Q: The target is a putative ArsR family transcriptional regulator from Rhodospirillales.

Target sequence: MEYEPTDLFAVLADLTRLRCLTLLAKEPSLCVCHLVDAMREPQPKLSKHLGVLREMGLVADERKAQWVHYSLKTDLPAWVRAALDAAFEGTNKQQPYADDAKRLKARLSPSCDKAA

Starting minibinder: VNWRLLRDIADRAYDYIDRQLREAERSGSSSEEVRELRKILDALEELIEYFQEKIEREEREENQ

A model of the two together, with the target as the first chain:
Amino acid sequence: MEYEPTDLFAVLADLTRLRCLTLLAKEPSLCVCHLVDAMREPQPKLSKHLGVLREMGLVADERKAQWVHYSLKTDLPAWVRAALDAAFEGTNKQQPYADDAKRLKARLSPSCDKAA
Amino acid sequence: VNWRLLRDIADRAYDYIDRQLREAERSGSSSEEVRELRKILDALEELIEYFQEKIEREEREENQ
């Protein structure tokens, strides 16, 4: 997968996609339902943006049972990884990313299914 | 659009590629590798300039 810088940055310039990437950086993989709950965004909107990220080569998808899971690709060129790391350093300190991360952590807690 | 974040991302990528280019030149890497690194660096320079102009435009609009 070749990464043209202008295409990469066009993808990164979208708030929703950057929120998705930031959350995906925090876990080995996430189901789309986790992203919906954390971001409070409709699933059709997120699925569309996740498709763009997959087409760009930044995320991979995998069907696990009846759910699609997404993860950051691990075979990225080092400079693309450096760009993503810089993005996460910036987003982790700002809204709406900080609230997204709090909601994700709460959603993934060991007892979230039991309303603990 | 968060232009400052995009500029910061591009700056970090630029610094990484610049270091790789200097390493490649020092080690006598192939001319193809050097050209590819230079191509990426040039594109990042253009992006940084674009983002910087957007930041400056926002600052002028906020100050008026």
């Amino acid at each position: 997968m070749e990464y043209e810088p202008t295409d990469l940055f066009a993808v990164l310039a979208d708030l929703t996609r950057l929120r998705c990437l930031t959350l995906l950086a925090k876990e080995p993989s996430l189901c789309v339902c986790h992203l919906v709950d954390a971001m409070r965004e409709p699933q059709p909107k997120l699925s569309k943006h996740l498709g763009v990220l997959r087409e760009m080569g930044l995320v991979a998808d995998e069907r696990k049972a009846q759910w699609v899971h997404y993860s950051l690709k691990t075979d990225l060129p080092a400079w693309v990884r450096a760009a993503l790391d810089a993005a996460f350093e910036g987003t982790n300190k700002q809204q709406p990313y900080a609230d997204d991360a709090k909601r994700l952590k709460a959603r993934l807690s060991p007892s979230c299914d039991k309303a603990a | 659009v968060n232009w400052r974040l995009l500029r910061d991302i591009a700056d970090r990528a630029y610094d990484y590629i610049d270091r790789q280019l200097r390493e490649a030149e020092r080690s006598g890497s192939s001319s193809e590798e050097v050209r590819e690194l230079r191509k990426i660096l040039d594109a990042l320079e253009e992006l940084i300039e674009y983002f910087q102009e957007k930041i400056e435009r926002e600052e002028r609009e906020e100050n008026q």

A: Every structure and outcome here is computed by a model, and no binding has been measured.

Q: The first trial changes binder serine 31 to aspartate. Ser31, in helix 2, has no steady target contact. Is that harmful or helpful?

A: Very helpful, the prediction says, and this becomes the running best. Asp31 makes no steady contact either, though binder Leu44 now meets target Pro5. The contacts hardly explain so large a gain; aspartate may stabilize the start of its helix.

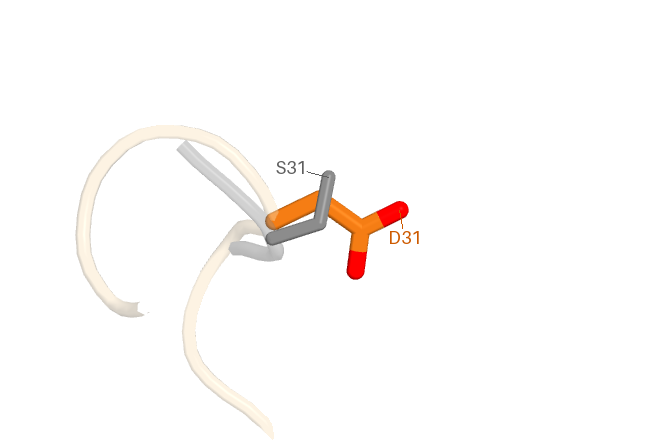
Serine 31 to aspartate, with no target residue near enough to draw; close-ups show old side chains gray, new ones orange and target residues blue. Each close-up shows one of several predicted models, with close polar atoms joined by dashes; the description keeps to bonds found in a majority of the models.

Q: Binder Phe51, in helix 2, rests against target Phe9. Does changing phenylalanine 51 to leucine sacrifice binding strength?

A: Yes, predicted strength falls sharply, so Phe51 stays. The model can no longer place the binder with confidence. Leucine probably cannot replace the broad contact between two aromatic rings.

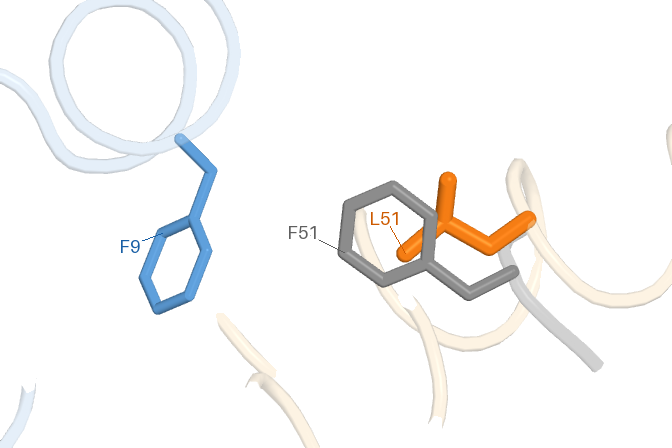
Phenylalanine 51 to leucine, with target Phe9.

Q: Binder Ala13, in helix 1, grazes target Trp79 and Ala83. Does changing alanine 13 to threonine compromise recognition?

A: No, predicted recognition improves greatly, giving a new running best. Thr13 settles against target Ala83, plausibly filling space that alanine leaves empty. That apparently outweighs binder Ile9 losing target Ala83 and binder Leu44 losing target Pro5.

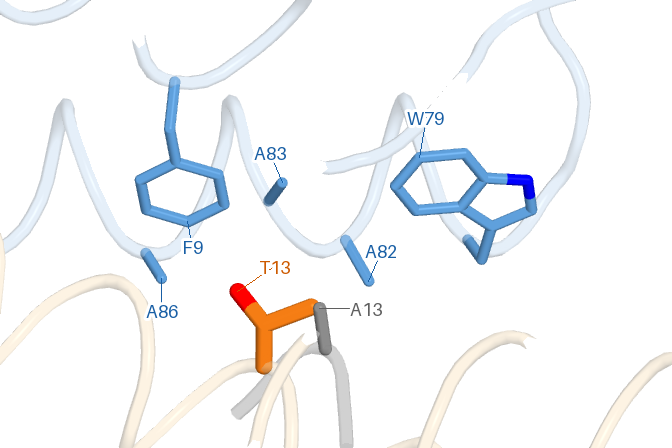
Alanine 13 to threonine, with target Phe9, Trp79, Ala82, Ala83 and Ala86.

Q: Binder Val1, in the opening loop, just brushes target Ala13. Does changing valine 1 to isoleucine leave binding intact?

A: Yes, essentially untouched in the model, and the mutation is not kept. Ile1 brushes the same alanine, so the extra carbon seems to add nothing.

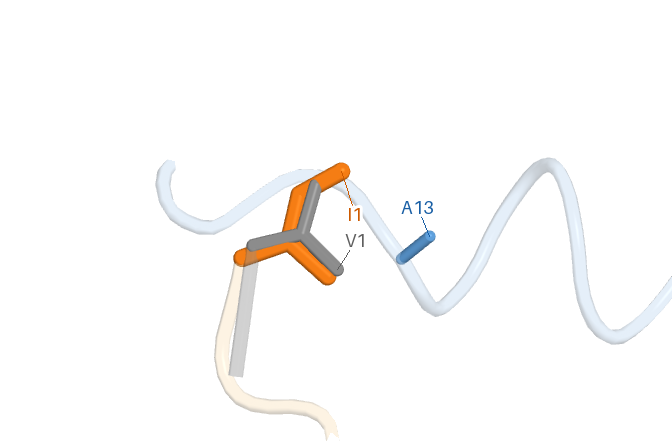
Valine 1 to isoleucine, with target Ala13.

Q: In binder helix 1, Leu5 lies against target Gly90, and Leu6 against target Leu12 and Ala13. Would you expect changing leucine 5 to asparagine and leucine 6 to tyrosine to loosen the hold?

A: Yes, the predicted hold loosens drastically, and both mutations are dropped. No reliable pose emerges. Asparagine may be too polar or tyrosine too bulky, but this trial cannot separate them.

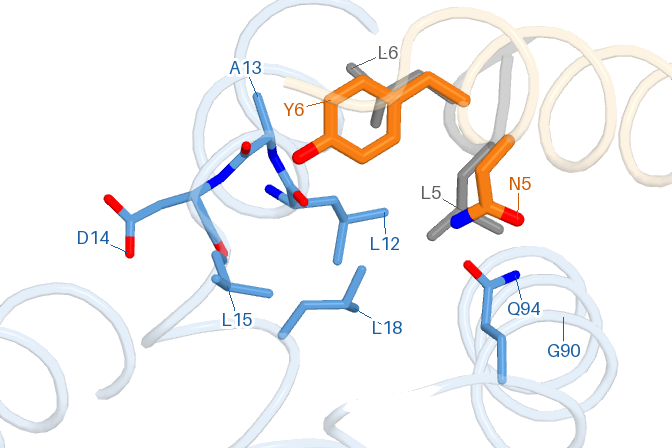
Leucine 5 to asparagine and leucine 6 to tyrosine, laid onto the earlier pose, with target Leu12, Ala13, Leu18 and Gly90.

Q: Binder Tyr16 contacts target Ala82, and binder Lys39 lightly touches target Glu4. Up, down or flat: how does changing tyrosine 16 to glycine and lysine 39 to phenylalanine affect binding?

A: Down, by prediction, so neither is kept. Gly16 has no steady contact, Phe39 only skims target Glu4 and Pro5, and binder Arg12 gains packing against target Glu89. Losing the ring and putting flexible glycine in a helix could explain the drop, though neither mutation is isolated.

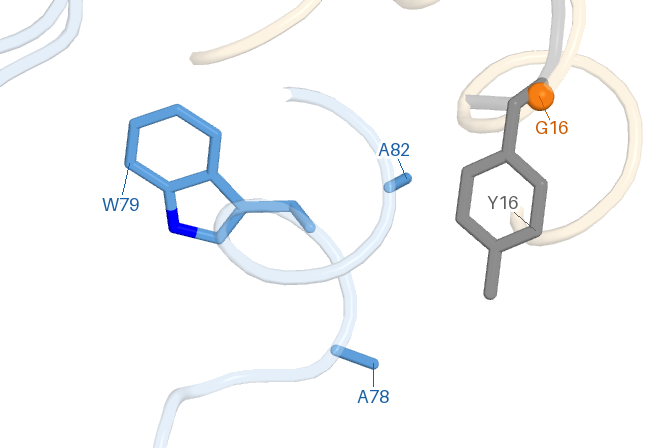
Tyrosine 16 to glycine, with target Ala78, Trp79 and Ala82.

Q: Binder Val1 grazes target Ala13, and binder Ile40, in helix 2, leans on target Trp79. Is changing valine 1 to proline and isoleucine 40 to leucine harmful or helpful?

A: Helpful, as modelled, and both enter the running best. Pro1 still only grazes, while Leu40 reaches target Pro5 as well as Trp79. Binder Ile9 regains target Ala83, and binder Leu44 regains target Pro5. Leucine's branching may fit this nonpolar patch better, but the credit belongs to the pair.

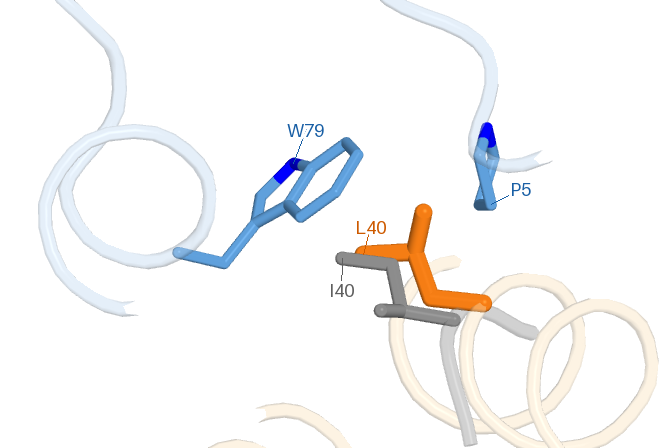
Isoleucine 40 to leucine, with target Pro5 and Trp79.

Q: Binder Tyr16 now covers target Ala78, Trp79 and Ala82. Does changing tyrosine 16 to phenylalanine sacrifice binding strength?

A: No, computed strength is preserved, and the running best stands. Phe16 covers the same residues, suggesting that the ring does the work and the hydroxyl is dispensable.

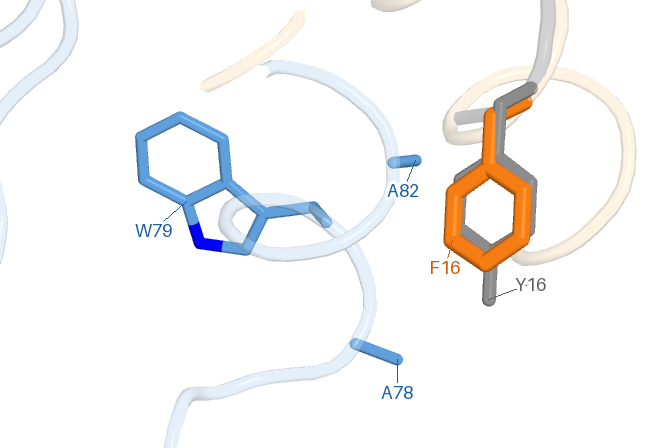
Tyrosine 16 to phenylalanine, with target Ala78, Trp79 and Ala82.

Q: Binder Asp8, in helix 1, has no lasting target contact. Does changing aspartate 8 to phenylalanine compromise recognition?

A: No, predicted recognition is about the same, and Asp8 stays. Phe8 does lie against target Glu89 and Gly90, but perhaps buries too little there to matter.

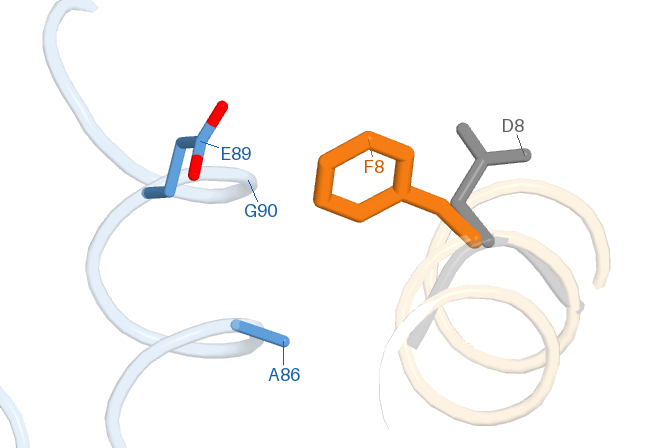
Aspartate 8 to phenylalanine, with target Ala86, Glu89 and Gly90.

Q: Binder Lys39, in helix 2, holds no steady contact in the running best. Does changing lysine 39 to arginine leave binding intact?

A: Yes, predicted binding barely moves, and lysine is retained. Arg39 forms a salt bridge with target Glu4, but water probably competes for this pair of charges, leaving little net gain.

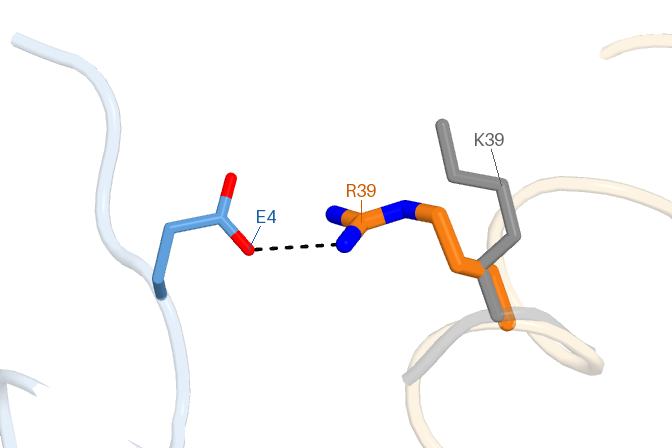
Lysine 39 to arginine, with target Glu4.

Q: Binder Ile9, in helix 1, nestles among target Phe9, Ala83, Ala86 and Ala87. Would you expect changing isoleucine 9 to leucine to loosen the hold?

A: Yes, the modelled hold loosens severely, so Ile9 stays. The model finds no convincing pose. Since the two residues are isomers, this pocket probably demands a particular shape as well as a nonpolar side chain.

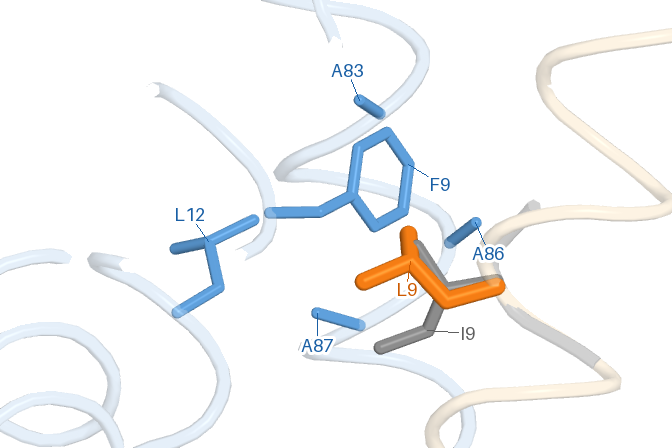
Isoleucine 9 to leucine, with target Phe9, Leu12, Ala83, Ala86 and Ala87.

Q: Binder Ala43, in helix 2, touches target Pro5. Up, down or flat: how does changing alanine 43 to lysine affect binding?

A: Flat, in the prediction, and it is not adopted. Lys43 also touches Pro5, perhaps with its hydrocarbon stem while the charge points into water.

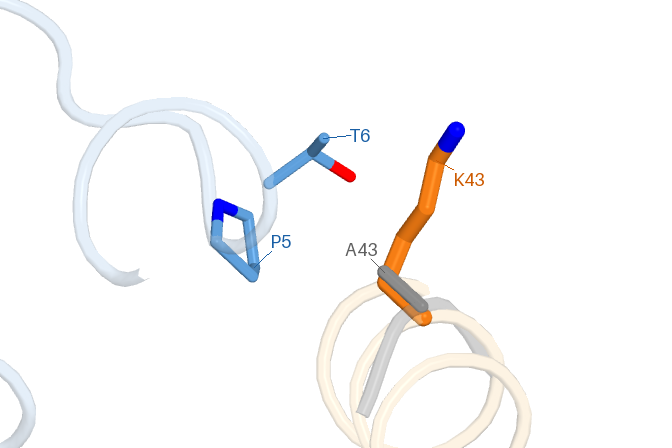
Alanine 43 to lysine, with target Pro5 and Thr6.

Q: Binder Leu6 sits against target Leu12 and Ala13. Is changing leucine 6 to tyrosine, on its own, harmful or helpful?

A: Very harmful, the model suggests, and it is discarded. Tyr6 keeps target Ala13 but loses Leu12, as if the ring cannot settle where leucine fits. This mutation could by itself account for the earlier drop alongside Asn5.

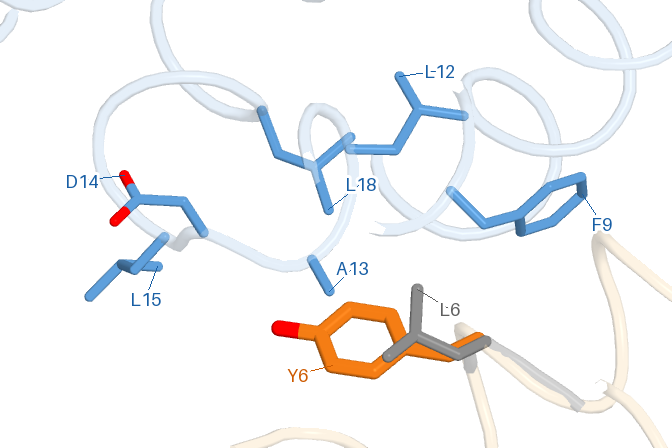
Leucine 6 to tyrosine, with target Phe9, Leu12, Ala13 and Leu18.

Q: At that same contact with target Leu12 and Ala13, does changing binder leucine 6 to alanine sacrifice binding strength?

A: Yes, much of the predicted strength goes, and Leu6 remains. Ala6 merely skims target Phe9 and Ala13. Along the helix, binder Leu5 gains target Leu18 and binder Thr13 gains target Phe9, while binder Ile9 loses target Ala83 and binder Tyr16 loses target Ala78 and Trp79. With both larger and smaller replacements faring badly, leucine's size and shape seem to seat this helix.

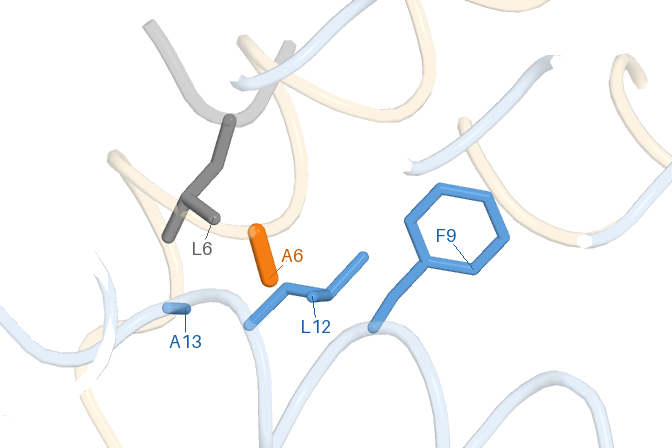
Leucine 6 to alanine, with target Phe9, Leu12 and Ala13.

Q: Binder Ala10, in helix 1, meets target Phe9. Does changing alanine 10 to glycine compromise recognition?

A: No, computed recognition is largely unaffected, and alanine is kept. Gly10 has only a faint contact with that ring, so the methyl group probably contributes little.

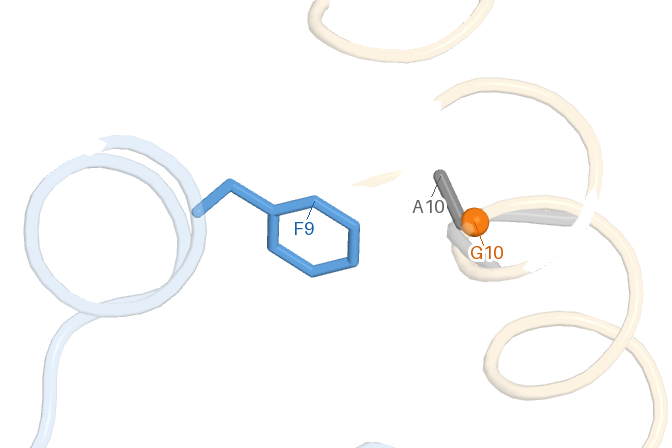
Alanine 10 to glycine, with target Phe9.

Q: Binder Leu5 rests on target Gly90. Does changing leucine 5 to lysine leave binding intact?

A: No, it badly impairs predicted binding and is set aside. Lys5 finds no steady contact, binder Ile9 loses target Ala83, and binder Leu44 loses target Pro5. Glycine leaves the target's helix surface open, and a nonpolar side chain likely covers it better than a charged one.

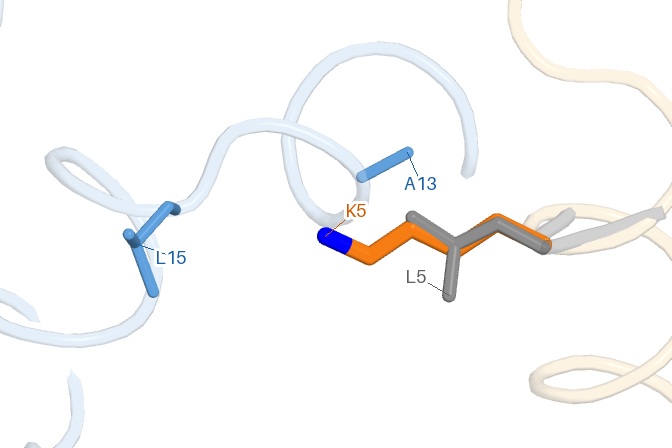
Leucine 5 to lysine, with the old binder laid onto the new pose and target Ala13 and Leu15 drawn.

Q: Which design is best overall?

A: The one carrying Pro1, Thr13, Asp31 and Leu40. It is predicted to bind far better than the start, with a confidently modelled interface.

Final sequence: PNWRLLRDIADRTYDYIDRQLREAERSGSSDEEVRELRKLLDALEELIEYFQEKIEREEREENQ

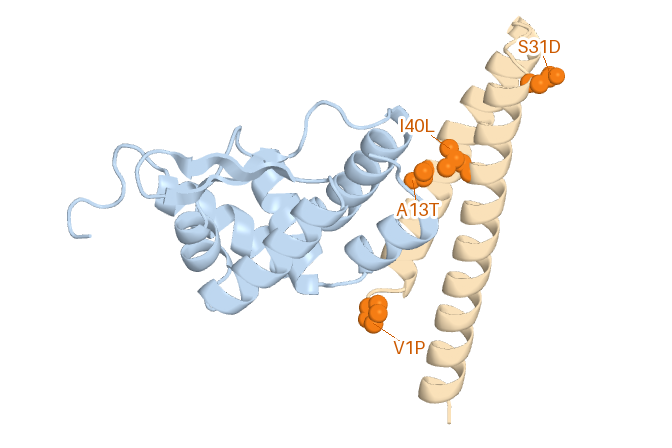
The final complex, with the target pale blue, the binder pale orange and side chains that differ from the start as orange spheres.

Q: What does this target want from a binder?

A: The predictions favor two helices presenting closely fitted, mostly nonpolar side chains. On binder helix 1, they favor leucine at 5 over target Gly90, leucine at 6 against target Leu12 and Ala13, isoleucine at 9 between target Phe9 and nearby alanines, and threonine at 13 on target Ala83. Either aromatic ring tried at 16 suits the patch around target Trp79.

On helix 2, they favor phenylalanine at 51 against target Phe9 and aspartate at 31, away from the interface. Leucine at 40, spanning target Pro5 and Trp79, is supported only together with binder Pro1.

Binder positions 8, 10, 39 and 43 look tolerant, and the extra ring or salt bridge at the margins brings no predicted gain. The changes to avoid are lysine at 5, a much larger or smaller residue at 6, leucine at 9 or 51, and probably glycine at 16.